# Redesigning a nanobody against a bacterial peptidyl-prolyl cis-trans isomerase

Target isomerase: MTIAENTIAENKVVTLHYKLTDNEGAVIDQSDDGSFLYLHGAQNIIPGLENALTGKTNGDELSVSVSPEEGYGEHDDSRVASVPRDRFPADGEIEPGMQFRAQSPEGEMDVVTVTEVSDATVTVDSNHPLAGVQLNFEVKIVDIRDATAEELEHGHAHGPEGHHHH

Starting nanobody, numbered sequentially along the chain: QVQLQESGGGLVQAGGSLRLSCAASGNILRGNVVGWYRQAPGKEREFVASIDFLGNTEYADSVKGRFTISRDNAKNTVYLQMNSLKPEDTAVYYCAVEMRRSLLMLRLYPYWGQGTQVTVSS

The predicted pose of the binder on its target:
């Protein structure tokens, strides 16, 4: 008789430790305190990483390399724009790194990041922050649990504190 | 840890007004899309209004012309002015900020406040 292990599949909430580096070995991001969770099968993370994690169990460790094309996309210079400063609130401070949603000329809502601010213009960028970057993941699977009905309804995992009121 | 706190709810007669406030630690309201949502008992949470840092607003059809969302960047606060309240507006009202929880995430996901009860009586 074989006892099935709890494995990563659709509708599981997965807790990861990860270290993400570029091809130069520079650490782009990491999490090793149990604070990163995602809902498998809900497009929370890029397909290449999600597919590599499918079927893994607690304690598994793996390395995954993802090209920009298979990751967050190539950097698209047409997604960078200069916007007149007077389109922004006069009293509001505007700093690089601020994000907002804006409607594209085609009518889609995009996330836009401020990258540069001058007296006359604000430079904004709708690329994902990791667009154009070769991604090298070192991953450890820390926990796998069933998603709650609420998590499935909202399409994302709820954090470790679990204080979400719905 | 980001914390959002709603205030200003309460009991009000139909036709009355309330002003809800959403405050946060840090500057997360200023640079992000902020929304108000509501949830009546036994119903799914529904969108009410949103404002981006440019001042662009969006409203659910059921509240257009009655509710106004606004932002005070100096106080790091977003408001929902609710006028001409109806019993159907009775719900817990939540403030939310859509943020990227981790650079790894493909999308922004909401950070929710704890909610404030609005009860509109006949």
């Amino acid at each position: 008789m074989t006892i099935a292990e709890n494995t990563i599949a659709e509708n599981k909430v997965v807790t990861l430790h990860y270290k993400l580096t570029d091809n130069e070995g520079a650490v782009i991001d990491q999490s090793d305190d149990g604070s990163f969770l995602y809902l498998h099968g809900a497009q929370n993370i890029i397909p290449g990483l999600e597919n590599a994690l499918t079927g893994k169990t607690n304690g598994d460790e793996l390395s995954v390399s993802v090209s920009p094309e298979e990751g967050y996309g190539e950097h698209d210079d047409s997604r960078v724009a200069s916007v007149p400063r007077d389109r922004f609130p006069a009293d509001g401070e505007i700093e690089p790194g601020m994000q907002f949603r804006a409607q594209s000329p085609e009518g889609e809502m995009d996330v836009v990041t401020v990258t540069e601010v001058s007296d006359a213009t604000v430079t904004v960028d709708s690329n994902h922050p990791l667009a154009g970057v070769q991604l090298n993941f070192e991953v450890k699977i820390v926990d796998i649990r069933d998603a709650t009905a609420e998590e499935l309804e909202h399409g994302h995992a709820h954090g470790p504190e679990g204080h979400h009121h719905h | 840890q980001v914390q959002l706190q709603e205030s200003g709810g309460g009991l009000v007669q139909a036709g009355g007004s309330l002003r809800l406030s959403c405050a946060a630690s840090g500057n997360i309201l200023r640079g992000n899309v902020v929304g108000w949502y509501r949830q009546a008992p036994g119903k799914e949470r529904e969108f009410v209004a949103s404002i981006d840092f440019l001042g662009n607003t969006e409203y659910a059809d059921s509240v257009k012309g009655r509710f106004t969302i606004s932002r005070d960047n100096a106080k790091n606060t977003v408001y929902l002015q609710m006028n001409s309240l109806k019993p159907e507006d009775t719900a817990v009202y939540y403030c939310a900020v859509e943020m990227r929880r981790s650079l790894l995430m493909l999308r922004l996901y909401p950070y929710w406040g704890q909610g404030t009860q609005v009860t509109v009586s006949s």

Every structure and outcome here is a computed prediction, and none has been measured.

## G31R

Gly31 lies in CDR1 of the starting nanobody, whose position on the target is too uncertain to assign contacts. The G31R variant's engagement with the target likely intensifies greatly.

Arg31 forms a salt bridge with the target's Glu95, hydrogen bonds to the Pro96 backbone and rests against Gly97, while its own backbone pairs with that of Gln99. A long, positive side chain probably anchors CDR1 to this acidic loop. G31R becomes the reference, the best design so far and the base for further substitutions.

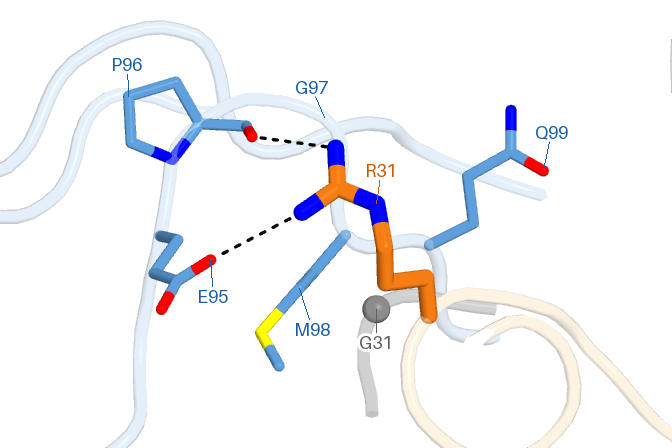
G31R near the target's Glu95 through Gln99, with the old side chain in gray, the new one in orange and target residues in blue. Dashes in these pictures mark polar contacts in a single prediction; the text follows the consensus of the predictions, so the two can differ.

## R100Y

Arg100, in the binder's CDR3, only grazes the target's His128 and Pro129. R100Y is predicted to render the binder far less potent.

Tyr100 packs against both residues, but elsewhere the binder's Ser50 loses its hydrogen bond to the target's Arg101. Better local packing may not repay that disturbance or the lost charge. Arg100 stays.

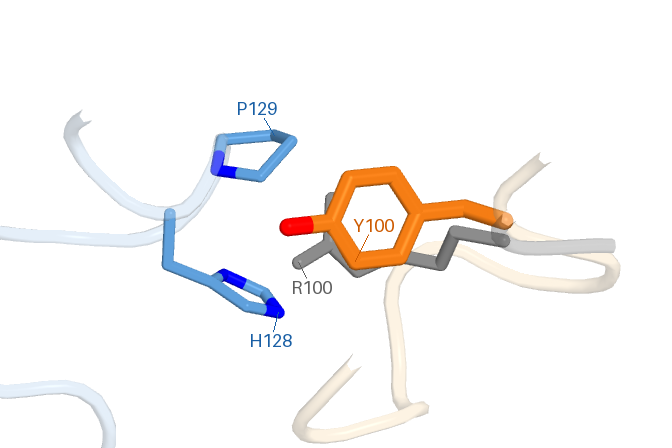
R100Y beside the target's His128 and Pro129.

## S50D+L104G

The binder's Ser50, in CDR2, hydrogen bonds to the target's Arg101. Leu104, in CDR3, nestles against the target's Tyr18, Phe36 and Phe137, with a backbone hydrogen bond to Tyr72. Bottom line on S50D+L104G: much poorer predicted binding.

Asp50 makes a salt bridge with that arginine, but Gly104 has no lasting contact. The binder shifts, and its Ser102 and Leu103 lose contacts too. Emptying an aromatic pocket is a plausible cause, though the substitutions are not tested separately. Neither is kept.

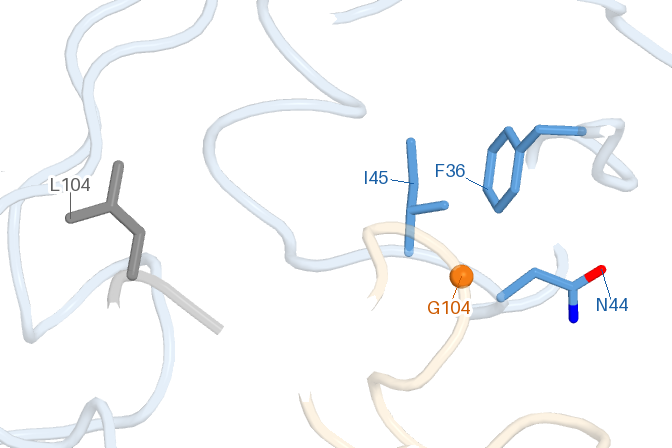
L104G near the target's Phe36, Asn44 and Ile45, with the old binder overlaid on the new pose.

## L106I

Leu106, in CDR3, pairs backbones with the target's Asn44 and packs against Asn44, Ile45, Ile46 and Tyr72. The L106I variant's interaction is expected to roughly match the reference in strength.

Ile106 preserves all these contacts, and a salt bridge appears between the binder's Arg45 and the target's Glu150. The greasy patch seems to accept either isomer. With no clear gain, Leu106 remains.

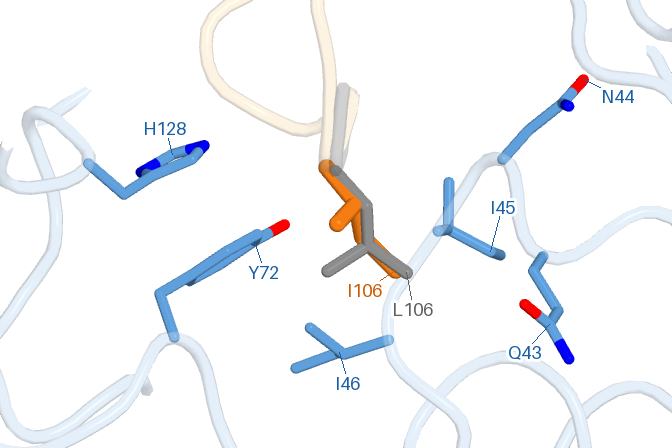
L106I among the target's Gln43 through Ile46, Tyr72 and His128.

## L106F

The same leucine, seated against the target's Asn44, Ile45, Ile46 and Tyr72, now becomes aromatic. The L106F variant's engagement with the target likely fades.

Phe106 holds the backbone hydrogen bond but no longer packs on Asn44 or Ile45. A flat ring probably fits this patch less well than a branched aliphatic chain, and the reference is unchanged.

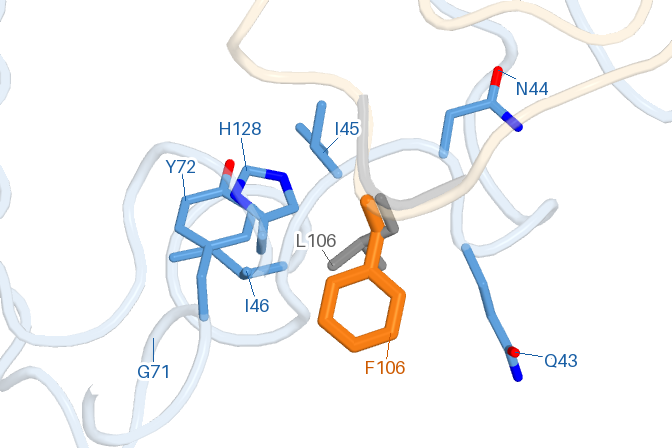
L106F with the target's Gln43 through Ile46, Gly71, Tyr72 and His128.

## R30N

Arg30, in CDR1, forms a salt bridge with the target's Glu93 and lies against Met98. R30N leaves the binder far less potent in the predictions.

Asn30 loses the salt bridge and merely brushes Met98. This position seems to need arginine's charge and reach, so Arg30 is retained.

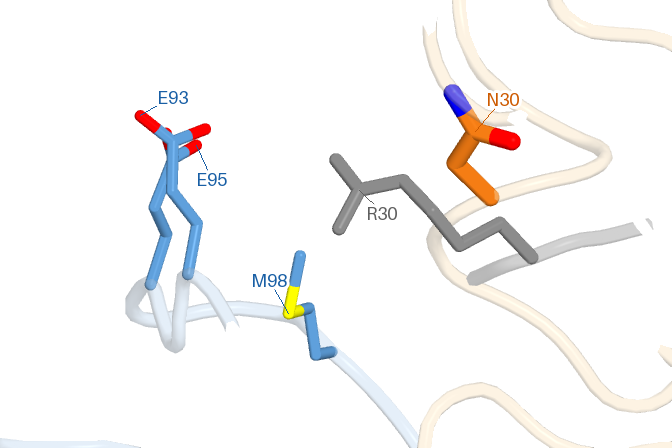
R30N beside the target's Glu93, Glu95 and Met98.

## F53L

Phe53, in CDR2, sits against the target's Met98, Gln99 and Phe100. Bottom line on F53L: computed binding is much poorer.

Leu53 still meets Met98 and Phe100 but gives up Gln99. The binder's Ser50, Asp52 and Glu58 also lose their polar bonds to the target's Arg101. The phenyl ring may help seat the whole loop, and it stays.

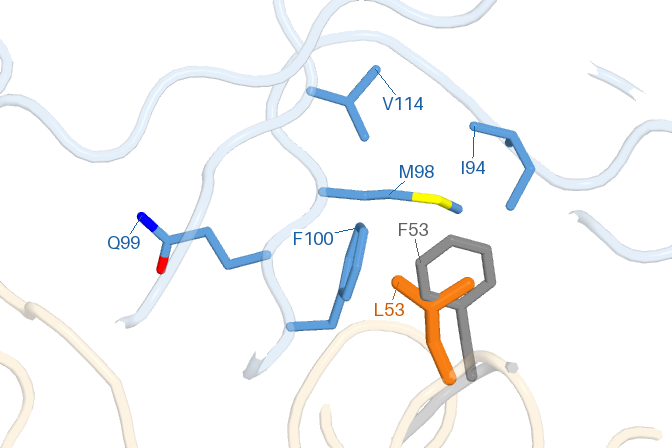
F53L against the target's Ile94, Met98, Gln99, Phe100 and Val114.

## D52E

Asp52, in CDR2, touches the target's Phe100 and hydrogen bonds to the backbone of its Arg101. The D52E variant's modelled interaction loses strength against the reference.

Glu52 keeps the packing but not the hydrogen bond. The charge is identical, so the extra methylene probably carries the carboxylate out of position. D52E is set aside.

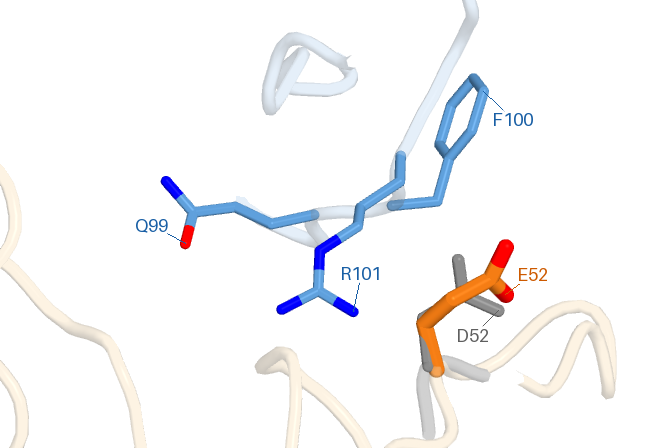
D52E next to the target's Gln99, Phe100 and Arg101.

## F53L+L106V

This design replaces the binder's Phe53, which contacts the target's Met98 through Phe100, and Leu106, which contacts Asn44 through Ile46 and Tyr72. The F53L+L106V variant's engagement likely fades sharply.

Leu53 again misses Gln99, although here it reaches Phe88 and Ile94. The shorter Val106 no longer touches Tyr72. F53L alone already causes a large predicted loss, so valine's share is unknown. Neither carries forward.

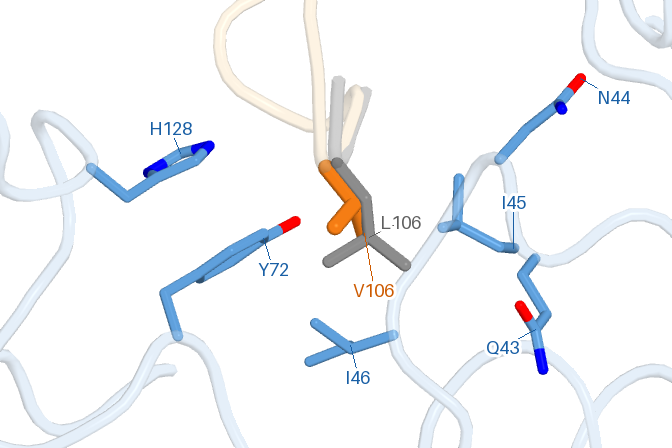
L106V near the target's Gln43 through Ile46, Tyr72 and His128.

## L54V+M105Y

Leu54, in CDR2, packs on the target's Phe88, Pro89 and Phe100. Met105, in CDR3, lies against the target's Phe36 and Asn44, and its backbone hydrogen bonds to His128. L54V+M105Y is predicted to render the binder more potent.

Val54 gives up Pro89 but keeps both phenylalanines. Tyr105 retains methionine's contacts, adds packing on Tyr38 and hydrogen bonds to the Leu37 backbone. A ring tipped with a hydroxyl plausibly suits this site, where aromatic residues flank an accessible backbone, but neither substitution can be credited alone. Both join G31R in the new reference.

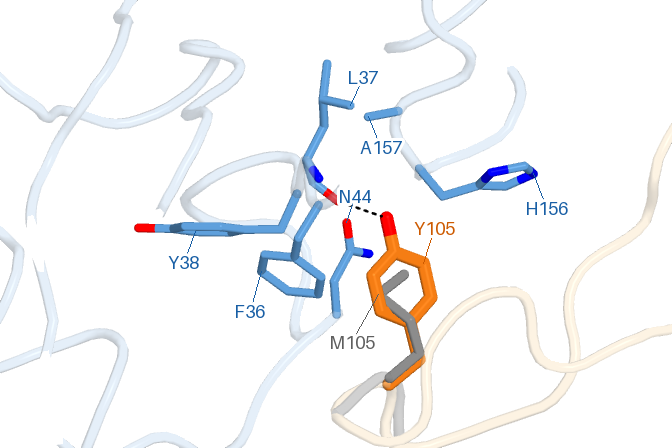
M105Y among the target's Phe36, Leu37, Tyr38, Asn44, His156 and Ala157.

## P110I+Y111V

At the end of CDR3, Pro110 skims the target's His156, and Tyr111 rests on His163 in the target's histidine-rich tail. Bottom line on P110I+Y111V: predicted binding is essentially unaffected.

Ile110 touches His156 just as lightly, and Val111 finds no steady partner. The tail may be too mobile to offer much grip. The reference stands.

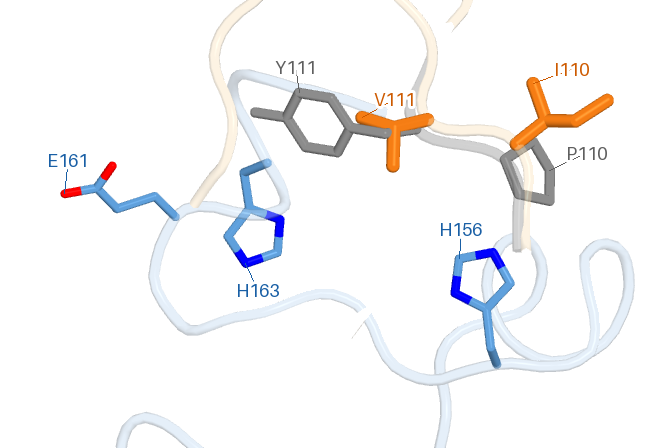
P110I+Y111V near the target's His156, Glu161 and His163.

## Y111L

Here the binder's Tyr111, which packs on the target's His163, changes alone. The Y111L variant's interaction is expected to stay about as strong as the reference's.

Like valine, Leu111 makes no persistent contact with the target, suggesting that the tyrosine's packing contributes little. Y111L is not adopted.

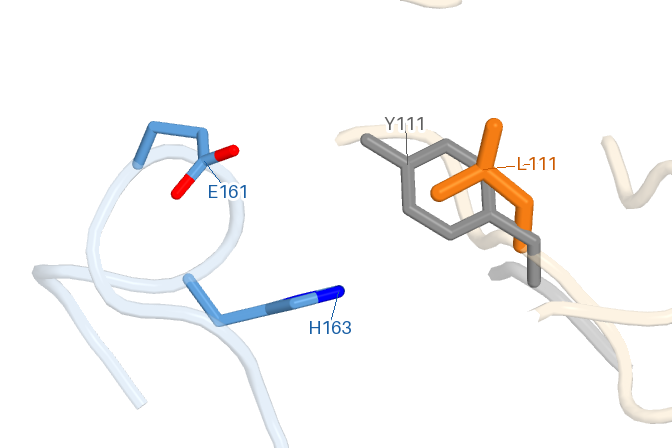
Y111L beside the target's Glu161 and His163.

## R101H+L104F

The binder's own Arg101, in CDR3, barely reaches the target's Ala157 and His158. Leu104 occupies the pocket formed by the target's Tyr18, Phe36 and Phe137 and bonds through its backbone to Tyr72. The R101H+L104F variant's engagement likely weakens greatly.

The binder repositions, with His101 now contacting Phe36 and Tyr72, and Phe104 touching only Phe36. Its Arg100 and Leu103 lose their hydrogen bonds to the target's His128. Phenylalanine may be too bulky for the pocket, though His101 could also be responsible. Both are dropped.

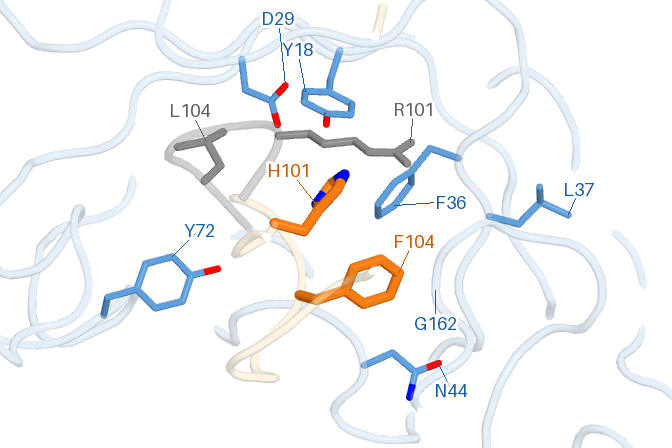
R101H+L104F near the target's Tyr18, Asp29, Phe36, Leu37, Asn44 and Tyr72, with the old binder overlaid on the new pose.

## F53W

In the current reference, the binder's Phe53 is surrounded by the target's Phe88, Ile94, Met98, Gln99, Phe100 and Val114. F53W makes the binder far less potent, by prediction.

Trp53 retains all these neighbors and adds a hydrogen bond to the Gln99 backbone, so the contacts do not explain the loss. With both smaller leucine and larger tryptophan faring poorly, the site may be closely matched to phenylalanine, which stays.

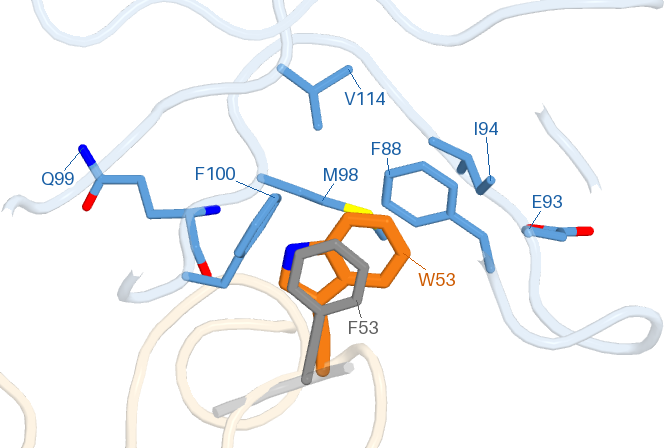
F53W amid the target's Phe88, Glu93, Ile94, Met98, Gln99, Phe100 and Val114.

## Y105D

The binder's Tyr105 packs on the target's Phe36, Tyr38 and Asn44 and hydrogen bonds to Leu37 and His128. Bottom line on Y105D: poorer predicted binding.

Asp105 keeps only its backbone bond to His128, and the neighboring Leu106 loses its backbone pairing with the target's Asn44. A short, charged side chain probably cannot cover the aromatic surface that tyrosine and methionine both reach. Tyr105 is kept.

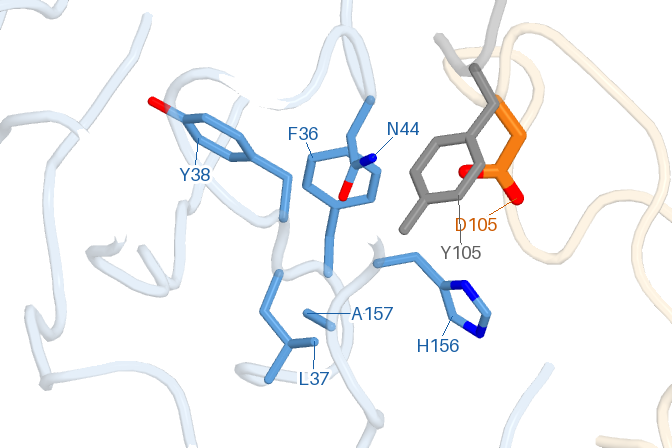
Y105D with the target's Phe36, Leu37, Tyr38, Asn44, His156 and Ala157.

## The best design and what the target wants

The best design overall is G31R+L54V+M105Y, with a confidently modelled interface and far better predicted binding than the starting nanobody.

Final sequence: QVQLQESGGGLVQAGGSLRLSCAASGNILRRNVVGWYRQAPGKEREFVASIDFVGNTEYADSVKGRFTISRDNAKNTVYLQMNSLKPEDTAVYYCAVEMRRSLLYLRLYPYWGQGTQVTVSS

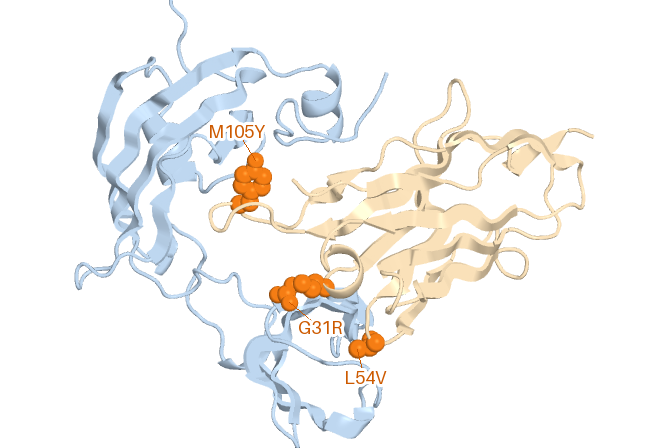
The final complex, with the target in pale blue, the binder in pale orange and side chains that differ from the start as orange spheres.

In CDR1, the predictions favor arginines at positions 30 and 31, whose length and charge complement the target's acidic loop around Glu93 and Glu95.

In CDR2, they favor phenylalanine at 53, with valine beside it at 54, against the hydrophobic surface around the target's Phe88 and Phe100. The binder's Ser50, Asp52, Asn56 and Glu58 form a polar network with the target's Arg101, and position 52 prefers the short aspartate to glutamate.

In CDR3, they favor arginine at 100 near the target's His128, leucine at 104 in the aromatic pocket, tyrosine at 105 against Phe36 and Tyr38, and leucine or isoleucine at 106 against Ile45 and Ile46. Binder positions 110 and 111 appear tolerant.

The predictions argue against removing the charge at 30, resizing Phe53, placing aspartate at 105 or putting a ring at 100 or 106. Both designs that replace Leu104 also fare poorly, though each carries another substitution. Added contacts alone are an unreliable guide, since Tyr100 and Trp53 both gain them while predicted binding falls.